# Designing a minibinder against RecX

The target was the regulatory protein RecX from Candidatus Gottesmanbacteria, possibly a single domain of it: MEEEEYQKLKKYALKLLSFRPRTKKEISERLRQYCNKKNISLKIADQVINYLIEKSFINDEDFTKWWIDQRHSFRPKGISVIKKELLNKGVEREVIEKELSAYKENPKSEYDLALKLIEKKINVRMKLSTRDKRIKISNLLARRGFSWDIIYQVIDTFLKKSYNSKDRMN

The starting design was a 71-residue minibinder: MSEEDLDELSEEALEKFVKFQALYRSGKEDNPELEKLADELFELFKKEADESEAYQRFKQLIESYIKKRKR

The two are predicted to dock like this:
């Protein structure tokens, strides 16, 4: 009976992980919910969680690396937004800071992401004043969590492209 | 891939599949190591239910992951 419940819960957890990586917090919450619904002891949930950790099927450091890469590839976000998302998912601050420090030491990577986002969203030939372009770029990148140092670099690059394609007087 | 497809996998196959996905997502494994694990999964599928449509979808999915890595 306890072994049958353990195997059933373990299979449920493995199915969740087959769709995407998950944090320890999320797996713990999902297993607890399953156990309550099926009247399974929470001790069995702890046993499955320990098994998943031992096998490295859940690992918040690996989740953090994966999450950052996802935010770089599909919906670029700045470091401040990524940090807030990871905190909400239950990843410890020390783990988050460790993984983000590697990206802070290579600011060109974050700059390239912000530039790609702006190039997708804002046409250099858009009929806006230089001032209005600065405001639009600043607002978009700030909402996405990019640092002001990155924002200024992107604005400088983007305005050079705008100047080259169209002369502009005040 | 559906939840019903996952239900057709044995626990051993499901564990290896999760392991394969974790290694793929880490980005740290070279294609030969991922291909070795994929071969283990294909051998397991052959033993358990080669004819199942679900197992064929898993085979195709695993092959697509390996093709993406070669790029």
């Amino acid at each position: 009976m306890e072994e049958e419940e353990y195997q059933k819960l373990k299979k449920y957890a493995l199915k969740l992980l087959s769709f995407r990586p998950r944090t320890k917090k999320e797996i713990s919450e999902r297993l607890r919910q399953y156990c309550n619904k099926k009247n399974i002891s929470l001790k069995i949930a702890d046993q499955v969680i320990n098994y998943l950790i031992e096998k490295s099927f859940i690992n918040d450091e690996d989740f953090t690396k994966w999450w950052i890469d996802q935010r770089h590839s599909f919906r670029p976000k700045g470091i401040s937004v990524i940090k807030k998302e990871l905190l909400n998912k239950g990843v410890e601050r020390e783990v988050i800071e460790k993984e983000l420090s590697a990206y802070k030491e290579n600011p060109k990577s974050e700059y390239d992401l912000a530039l790609k986002l702006i190039e997708k969203k804002i046409n250099v030939r858009m009929k806006l004043s230089t001032r209005d372009k600065r405001i639009k770029i600043s607002n978009l990148l700030a909402r996405r969590g990019f640092s002001w140092d990155i924002i200024y670099q992107v604005i400088d690059t983007f305005l050079k492209k705008s100047y080259n394609s169209k002369d502009r007087m005040n | 891939m559906s939840e019903e497809d996952l239900d057709e996998l044995s626990e051993e196959a499901l564990e290896k599949f999760v392991k394969f996905q974790a290694l793929y997502r880490s980005g740290k494994e070279d294609n030969p190591e991922l291909e070795k694990l994929a071969d283990e999964l294909f051998e397991l599928f052959k033993k358990e239910a080669d004819e199942s449509e679900a197992y064929q979808r898993f085979k195709q999915l695993i092959e697509s992951y390996i093709k993406k890595r070669k790029r």

The site centered on a target helix bearing K10, K11, L14, K15, L17, S18 and F19. Nearby lay the loop residues R20, P21, S56 and F57, and the helical Y51, K55, D62 and W66. The binder approached this mix of positive charge and hydrophobic surface mainly with its first two helices.

All structures and binding effects here were predicted by computation, and none was measured. Each trial mutated the best design so far, called the parent sequence.

## Trial 1

E3D/L6V/Q21D/R25Q ranked far lower than the starting design. In the parent's first helix, E3 formed a salt bridge with target K15, and L6 lay against target K15 and F19. In its second, Q21 and R25 hydrogen-bonded to the backbone of target S18 and F19, respectively. The variant could not be placed reliably. Every replacement was shorter, so lost reach was a plausible cause.

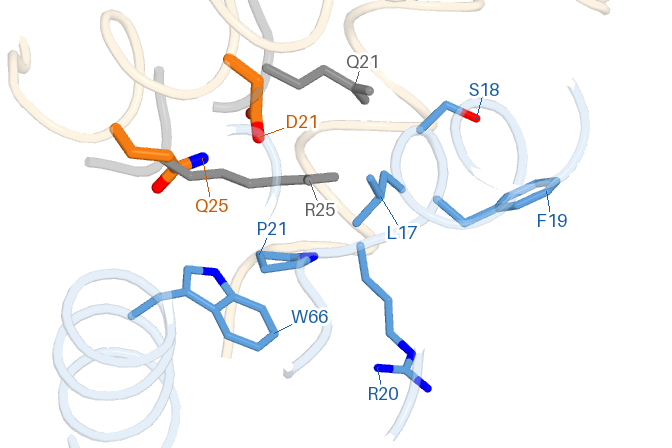
R25Q and Q21D are overlaid on the parent's pose near target S18, F19 and R20, with old side chains gray, new ones orange and target residues blue. Dashes in these pictures mark polar contacts in a single prediction; some don't hold up in repeat predictions, and the text doesn't count them.

## Trial 2

Predicted affinity fell with E11T/E15W/K28W. Binder E11 had formed a salt bridge with target K10, whereas threonine only grazed target K11. Binder W15 kept its position's contact with target L14 and hydrogen bond to Y51, and also reached F57, while W28 found no lasting partner. Elsewhere, binder M1 and R25 lost interactions with target F19. These losses may have outweighed the added aromatic contact.

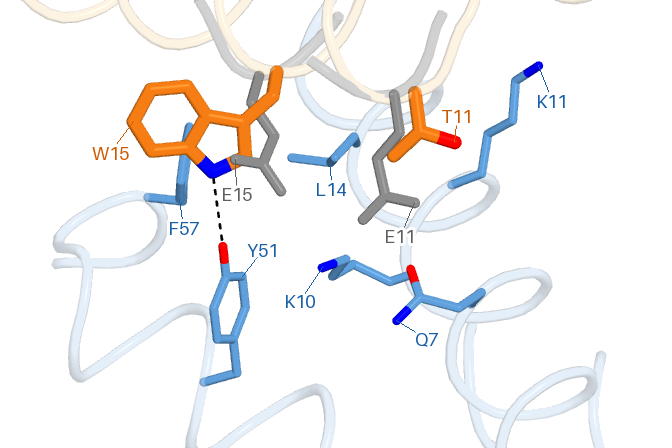
E15W and E11T are shown with target K10, K11, L14, Y51 and F57.

## Trial 3

L9D/L14F/E15L/R25Y was far less likely to bind, by the model. Binder L9 had made a backbone hydrogen bond to target K11, and binder L14 had rested on target K11 and L14. The other two mutations removed the side chains that bonded to target Y51 and the F19 backbone. No dependable pose emerged to separate these effects.

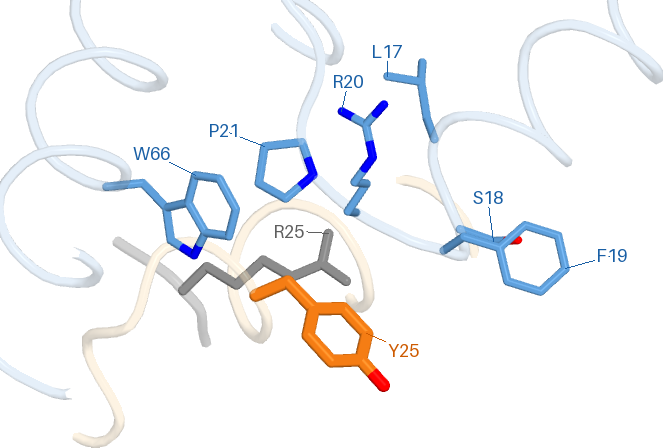
R25Y is overlaid on the parent's pose beside target F19, R20, P21 and W66.

## Trial 4

L9I/E15V/Q21R/K28Q was expected to reduce affinity. Binder I9 preserved the backbone bond to target K11, and R21 bonded to the backbone of target L17 and S18, while Q28 stayed free. Binder V15 covered target L14 and F57 but could not hydrogen-bond to Y51. Binder M1 also left target F19, and R25 lost its hold on target F19 and R20. The new contacts apparently did not compensate.

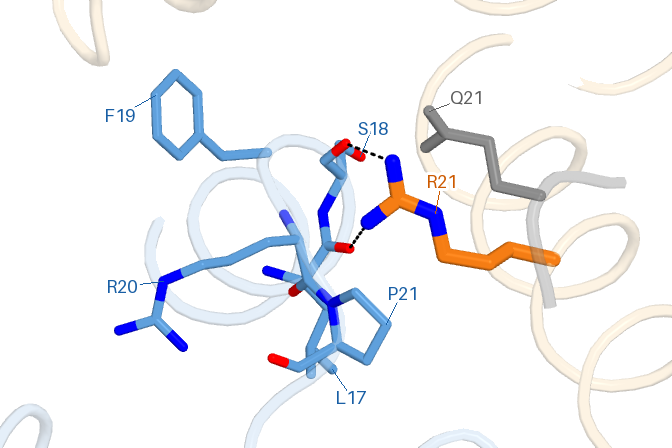
Q21R is shown beside target L17, S18 and P21.

## Trial 5

E11D/K19F/A22V/R25F ranked higher and became the parent sequence. On the binder's second helix, K19 had only brushed target F57 and A22 had made no stable contact, but both replacements packed against that ring. Binder F25 traded arginine's backbone hydrogen bond for contact with target W66, while staying against P21. Binder D11 shifted the salt bridge from target K10 to K11. Covering more hydrophobic surface probably helped, although no mutation could be credited alone.

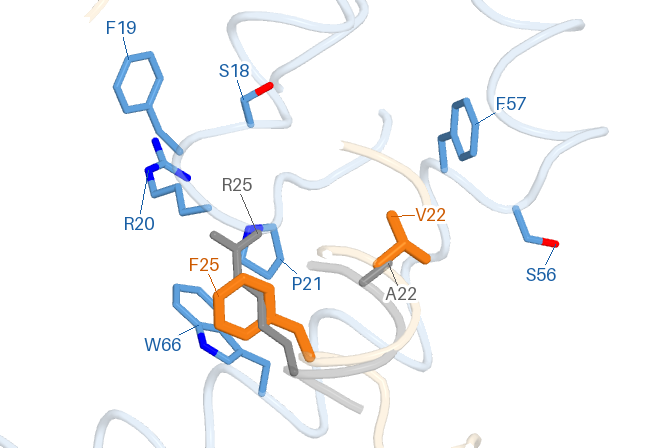
R25F and A22V are shown with target P21, F57 and W66.

## Trial 6

With S2T/D7N/N31Y/S52P, predicted affinity fell sharply. Binder N7 replaced a salt bridge to target K15 with a hydrogen bond, and M1 lost contact with target S18 and F19. The loop residues T2, Y31 and P52 had no persistent target partner. The contacts did not readily explain so large a drop, though the loop mutations might have disturbed the binder's shape.

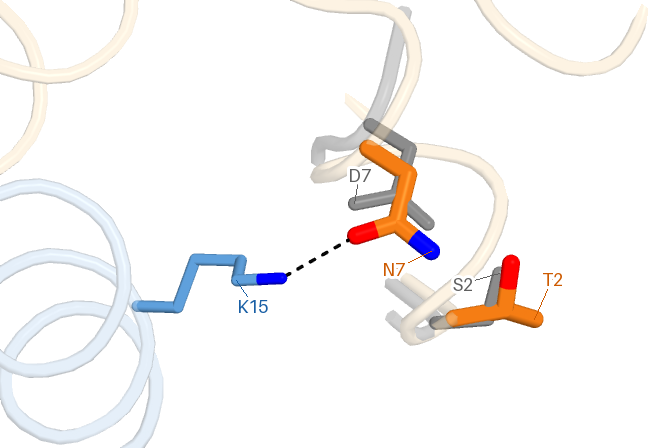
D7N and S2T are shown with target K15.

## Trial 7

The model ranked E15I/Q21I/V22L/K28D far lower and gave it no trustworthy pose. The isoleucines removed the groups that hydrogen-bonded to target Y51 and the S18 backbone, and leucine added bulk where binder V22 met target F57. Binder K28 had formed a salt bridge with target D62 in this parent, so an aspartate there could have turned attraction into repulsion.

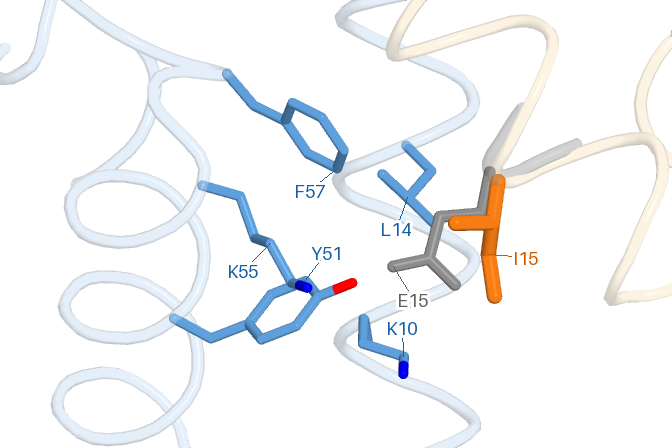
E15I is overlaid on the parent's pose near target K10, L14, Y51 and F57.

## Trial 8

The single mutation V18A was expected to enhance affinity and was carried forward. Valine, in the middle of the binder's second helix, had touched target L14, S18 and F57, while alanine touched only L14. Its neighbors gained, however. Binder E15 added a salt bridge to target K10 and packing on target L14, and binder F19 reached target S56.

Although binder M1 left target S18 and K28 lost its bridge to target D62, the smaller side chain seemed to let the helix seat better. Alanine also favors helices more than valine does.

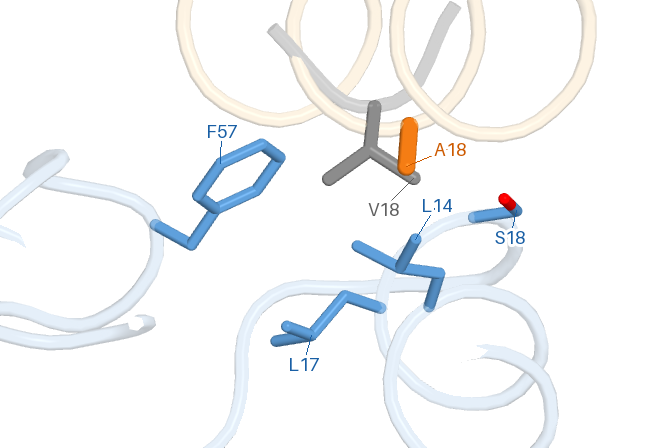
V18A is shown facing target L14, L17, S18 and F57.

## Trial 9

M1L/E3A/F19V/F25W lowered predicted affinity by a large margin. Binder L1 scarcely reached target F19, and A3 touched that ring but gave up the salt bridge to target K15. Binder V19 kept target F57 but lost S56, and binder E15 lost F57. Binder W25 spread across target S18 through P21 while leaving W66. The larger ring apparently could not offset the lost charge pair and thinner coverage around target F57.

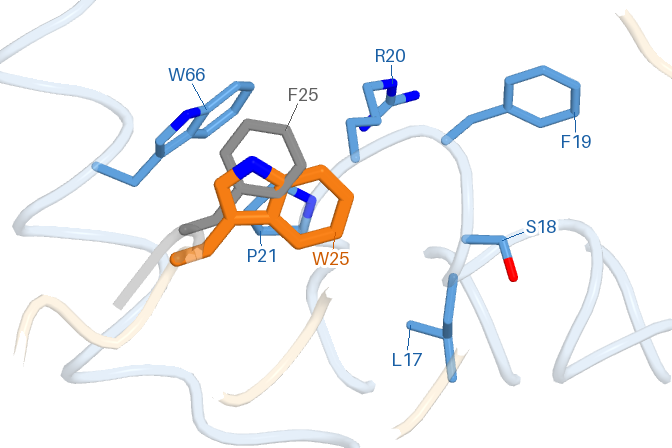
F25W is shown beside target S18, F19, R20, P21 and W66.

## Trial 10

F19R/E35K/F42I/Q60E left predicted affinity about unchanged, and the parent was kept. Binder R19 still lay against target F57 and added hydrogen bonds to the backbone of target K55 and S56. Arginine's long stem and polar tip may thus have stood in for phenylalanine. Binder K28 regained target D62, while F25 lost target W66. The other mutations, in the third and fourth helices, made no sustained target contact.

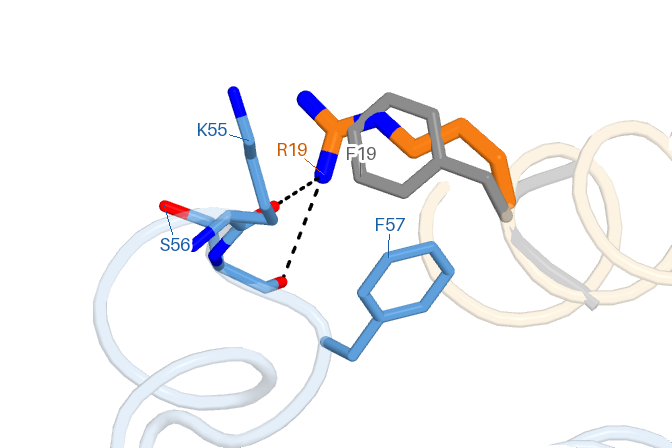
F19R is shown with target K55, S56 and F57.

## Trial 11

L9V/L14A/A18L ranked far below the parent and yielded no reliable complex. Binder L9 had barely met the target, but binder L14 had packed against target K11, L14 and K15. Alanine probably left a gap there, while leucine at binder position 18 may have crowded a spot where even valine had ranked below alanine.

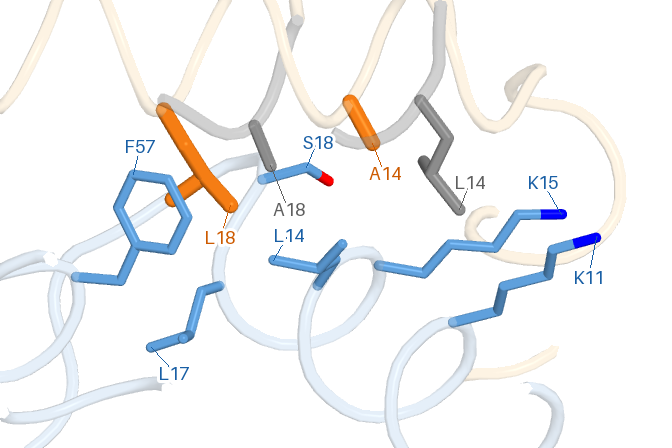
A18L and L14A are shown with target K11, L14, K15 and S18.

## Trial 12

S2H/L14M/E15P/F17L was expected to reduce affinity greatly, and its pose was uncertain. Binder S2 had been peripheral, but L14 had sat on the target helix and F17 on target S18. Proline removed the glutamate that engaged target K10 and Y51. Lacking a backbone amide hydrogen, it could also have distorted the binder's second helix.

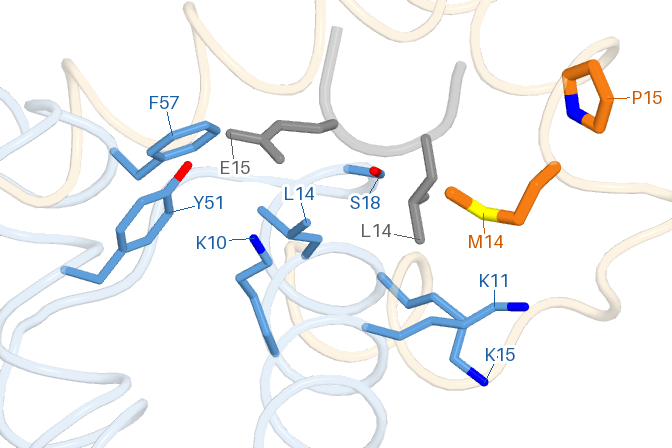
L14M and E15P are overlaid on the parent's pose near target K10, L14, Y51 and F57.

## Trial 13

Predicted affinity rose with D7N/S26N/K68E, which became the parent sequence. Binder S26 had lacked a steady partner, whereas asparagine touched and hydrogen-bonded to target D62. Binder N7 again exchanged a salt bridge for a hydrogen bond to target K15, and E68 stayed off the interface. Binder D11 and F25 gained packing on target K11 and F19, respectively. D7N had also appeared in the much lower-ranked trial 6, so the new bond to D62 was an appealing but unproven explanation.

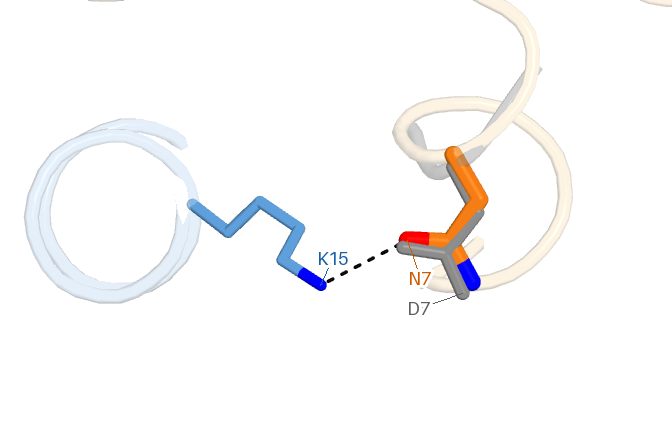
D7N is shown beside target K15.

## Trial 14

By the model, E3W/N7Q/D11K/A18D was much less likely to bind, and no pose was convincing. The mutations removed salt bridges to target K15 and K11 and lengthened binder N7, another partner of K15. The binder's new lysine probably faced the like charge of target K11, and its new aspartate would have pressed a charge against hydrophobic target L14.

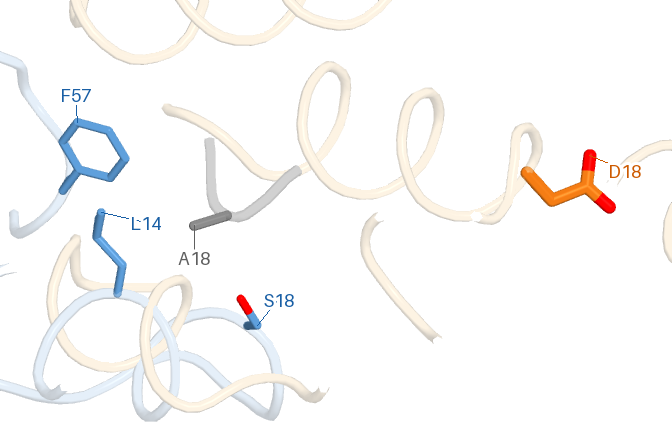
A18D is overlaid on the parent's pose near target L14, S18 and F57.

## Trial 15

L14Y alone ranked far lower. The binder's leucine had nestled against target L14 and the stems of K11 and K15, while the tyrosine variant could not be confidently placed. Phenylalanine, alanine and methionine had also ranked far lower here, though always alongside other mutations. Together, these results suggested a niche suited to leucine's size and branched shape.

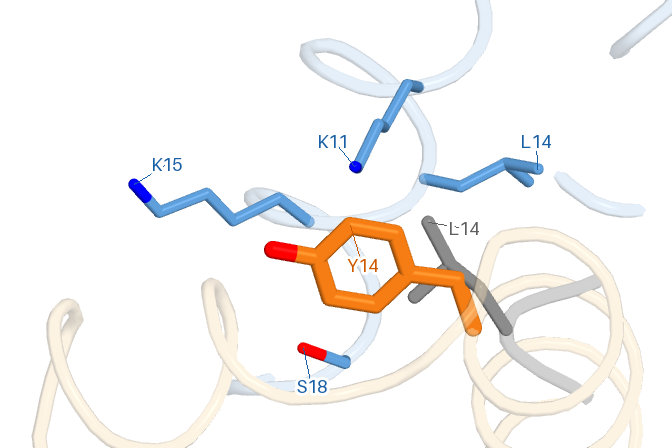
L14Y is shown with target K11, L14, K15 and S18.

## The resulting design

The best design came from trial 13 and carried D7N/E11D/V18A/K19F/A22V/R25F/S26N/K68E. It ranked far higher than the start and had a confidently predicted interface.

Its sequence was: MSEEDLNELSDEALEKFAFFQVLYFNGKEDNPELEKLADELFELFKKEADESEAYQRFKQLIESYIKERKR

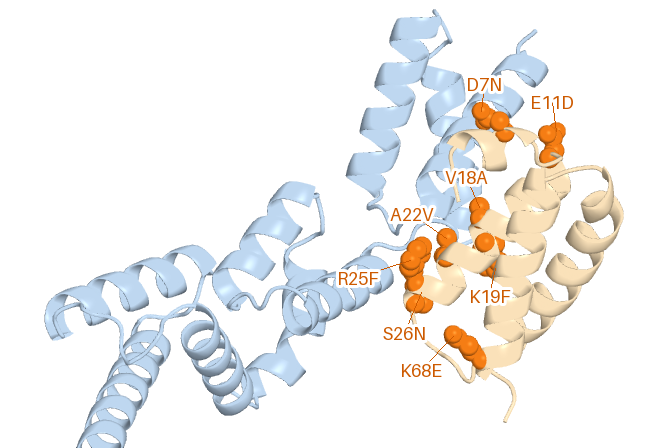
The whole final complex is shown with the target pale blue, the binder pale orange and side chains that differ from the start as orange spheres.

## What RecX wants from a binder

The predictions favored leucine at binder position 14 and a small alanine at 18, both facing target L14. These were the only positions tested by single mutations, so the remaining preferences were less certain.

Around that center, the favored designs placed hydrophobic binder residues at 1, 6 and 17 against target S18 or F19, valine at 22 against target F57, and phenylalanine at 25 against target P21. Binder position 19 also covered target F57 and appeared to accept phenylalanine or arginine.

Among polar groups, the predictions favored acids at binder positions 3, 11 and 15, paired with target K15, K11 and K10, with E15 also bonding to target Y51. Binder N7, Q21 and N26 supplied hydrogen bonds to target K15, the S18 backbone and D62.

The predictions argued against aromatic rings at binder position 14, bulk or charge at 18, proline within the second helix, loss of E15, and like charges facing the target's lysines or D62.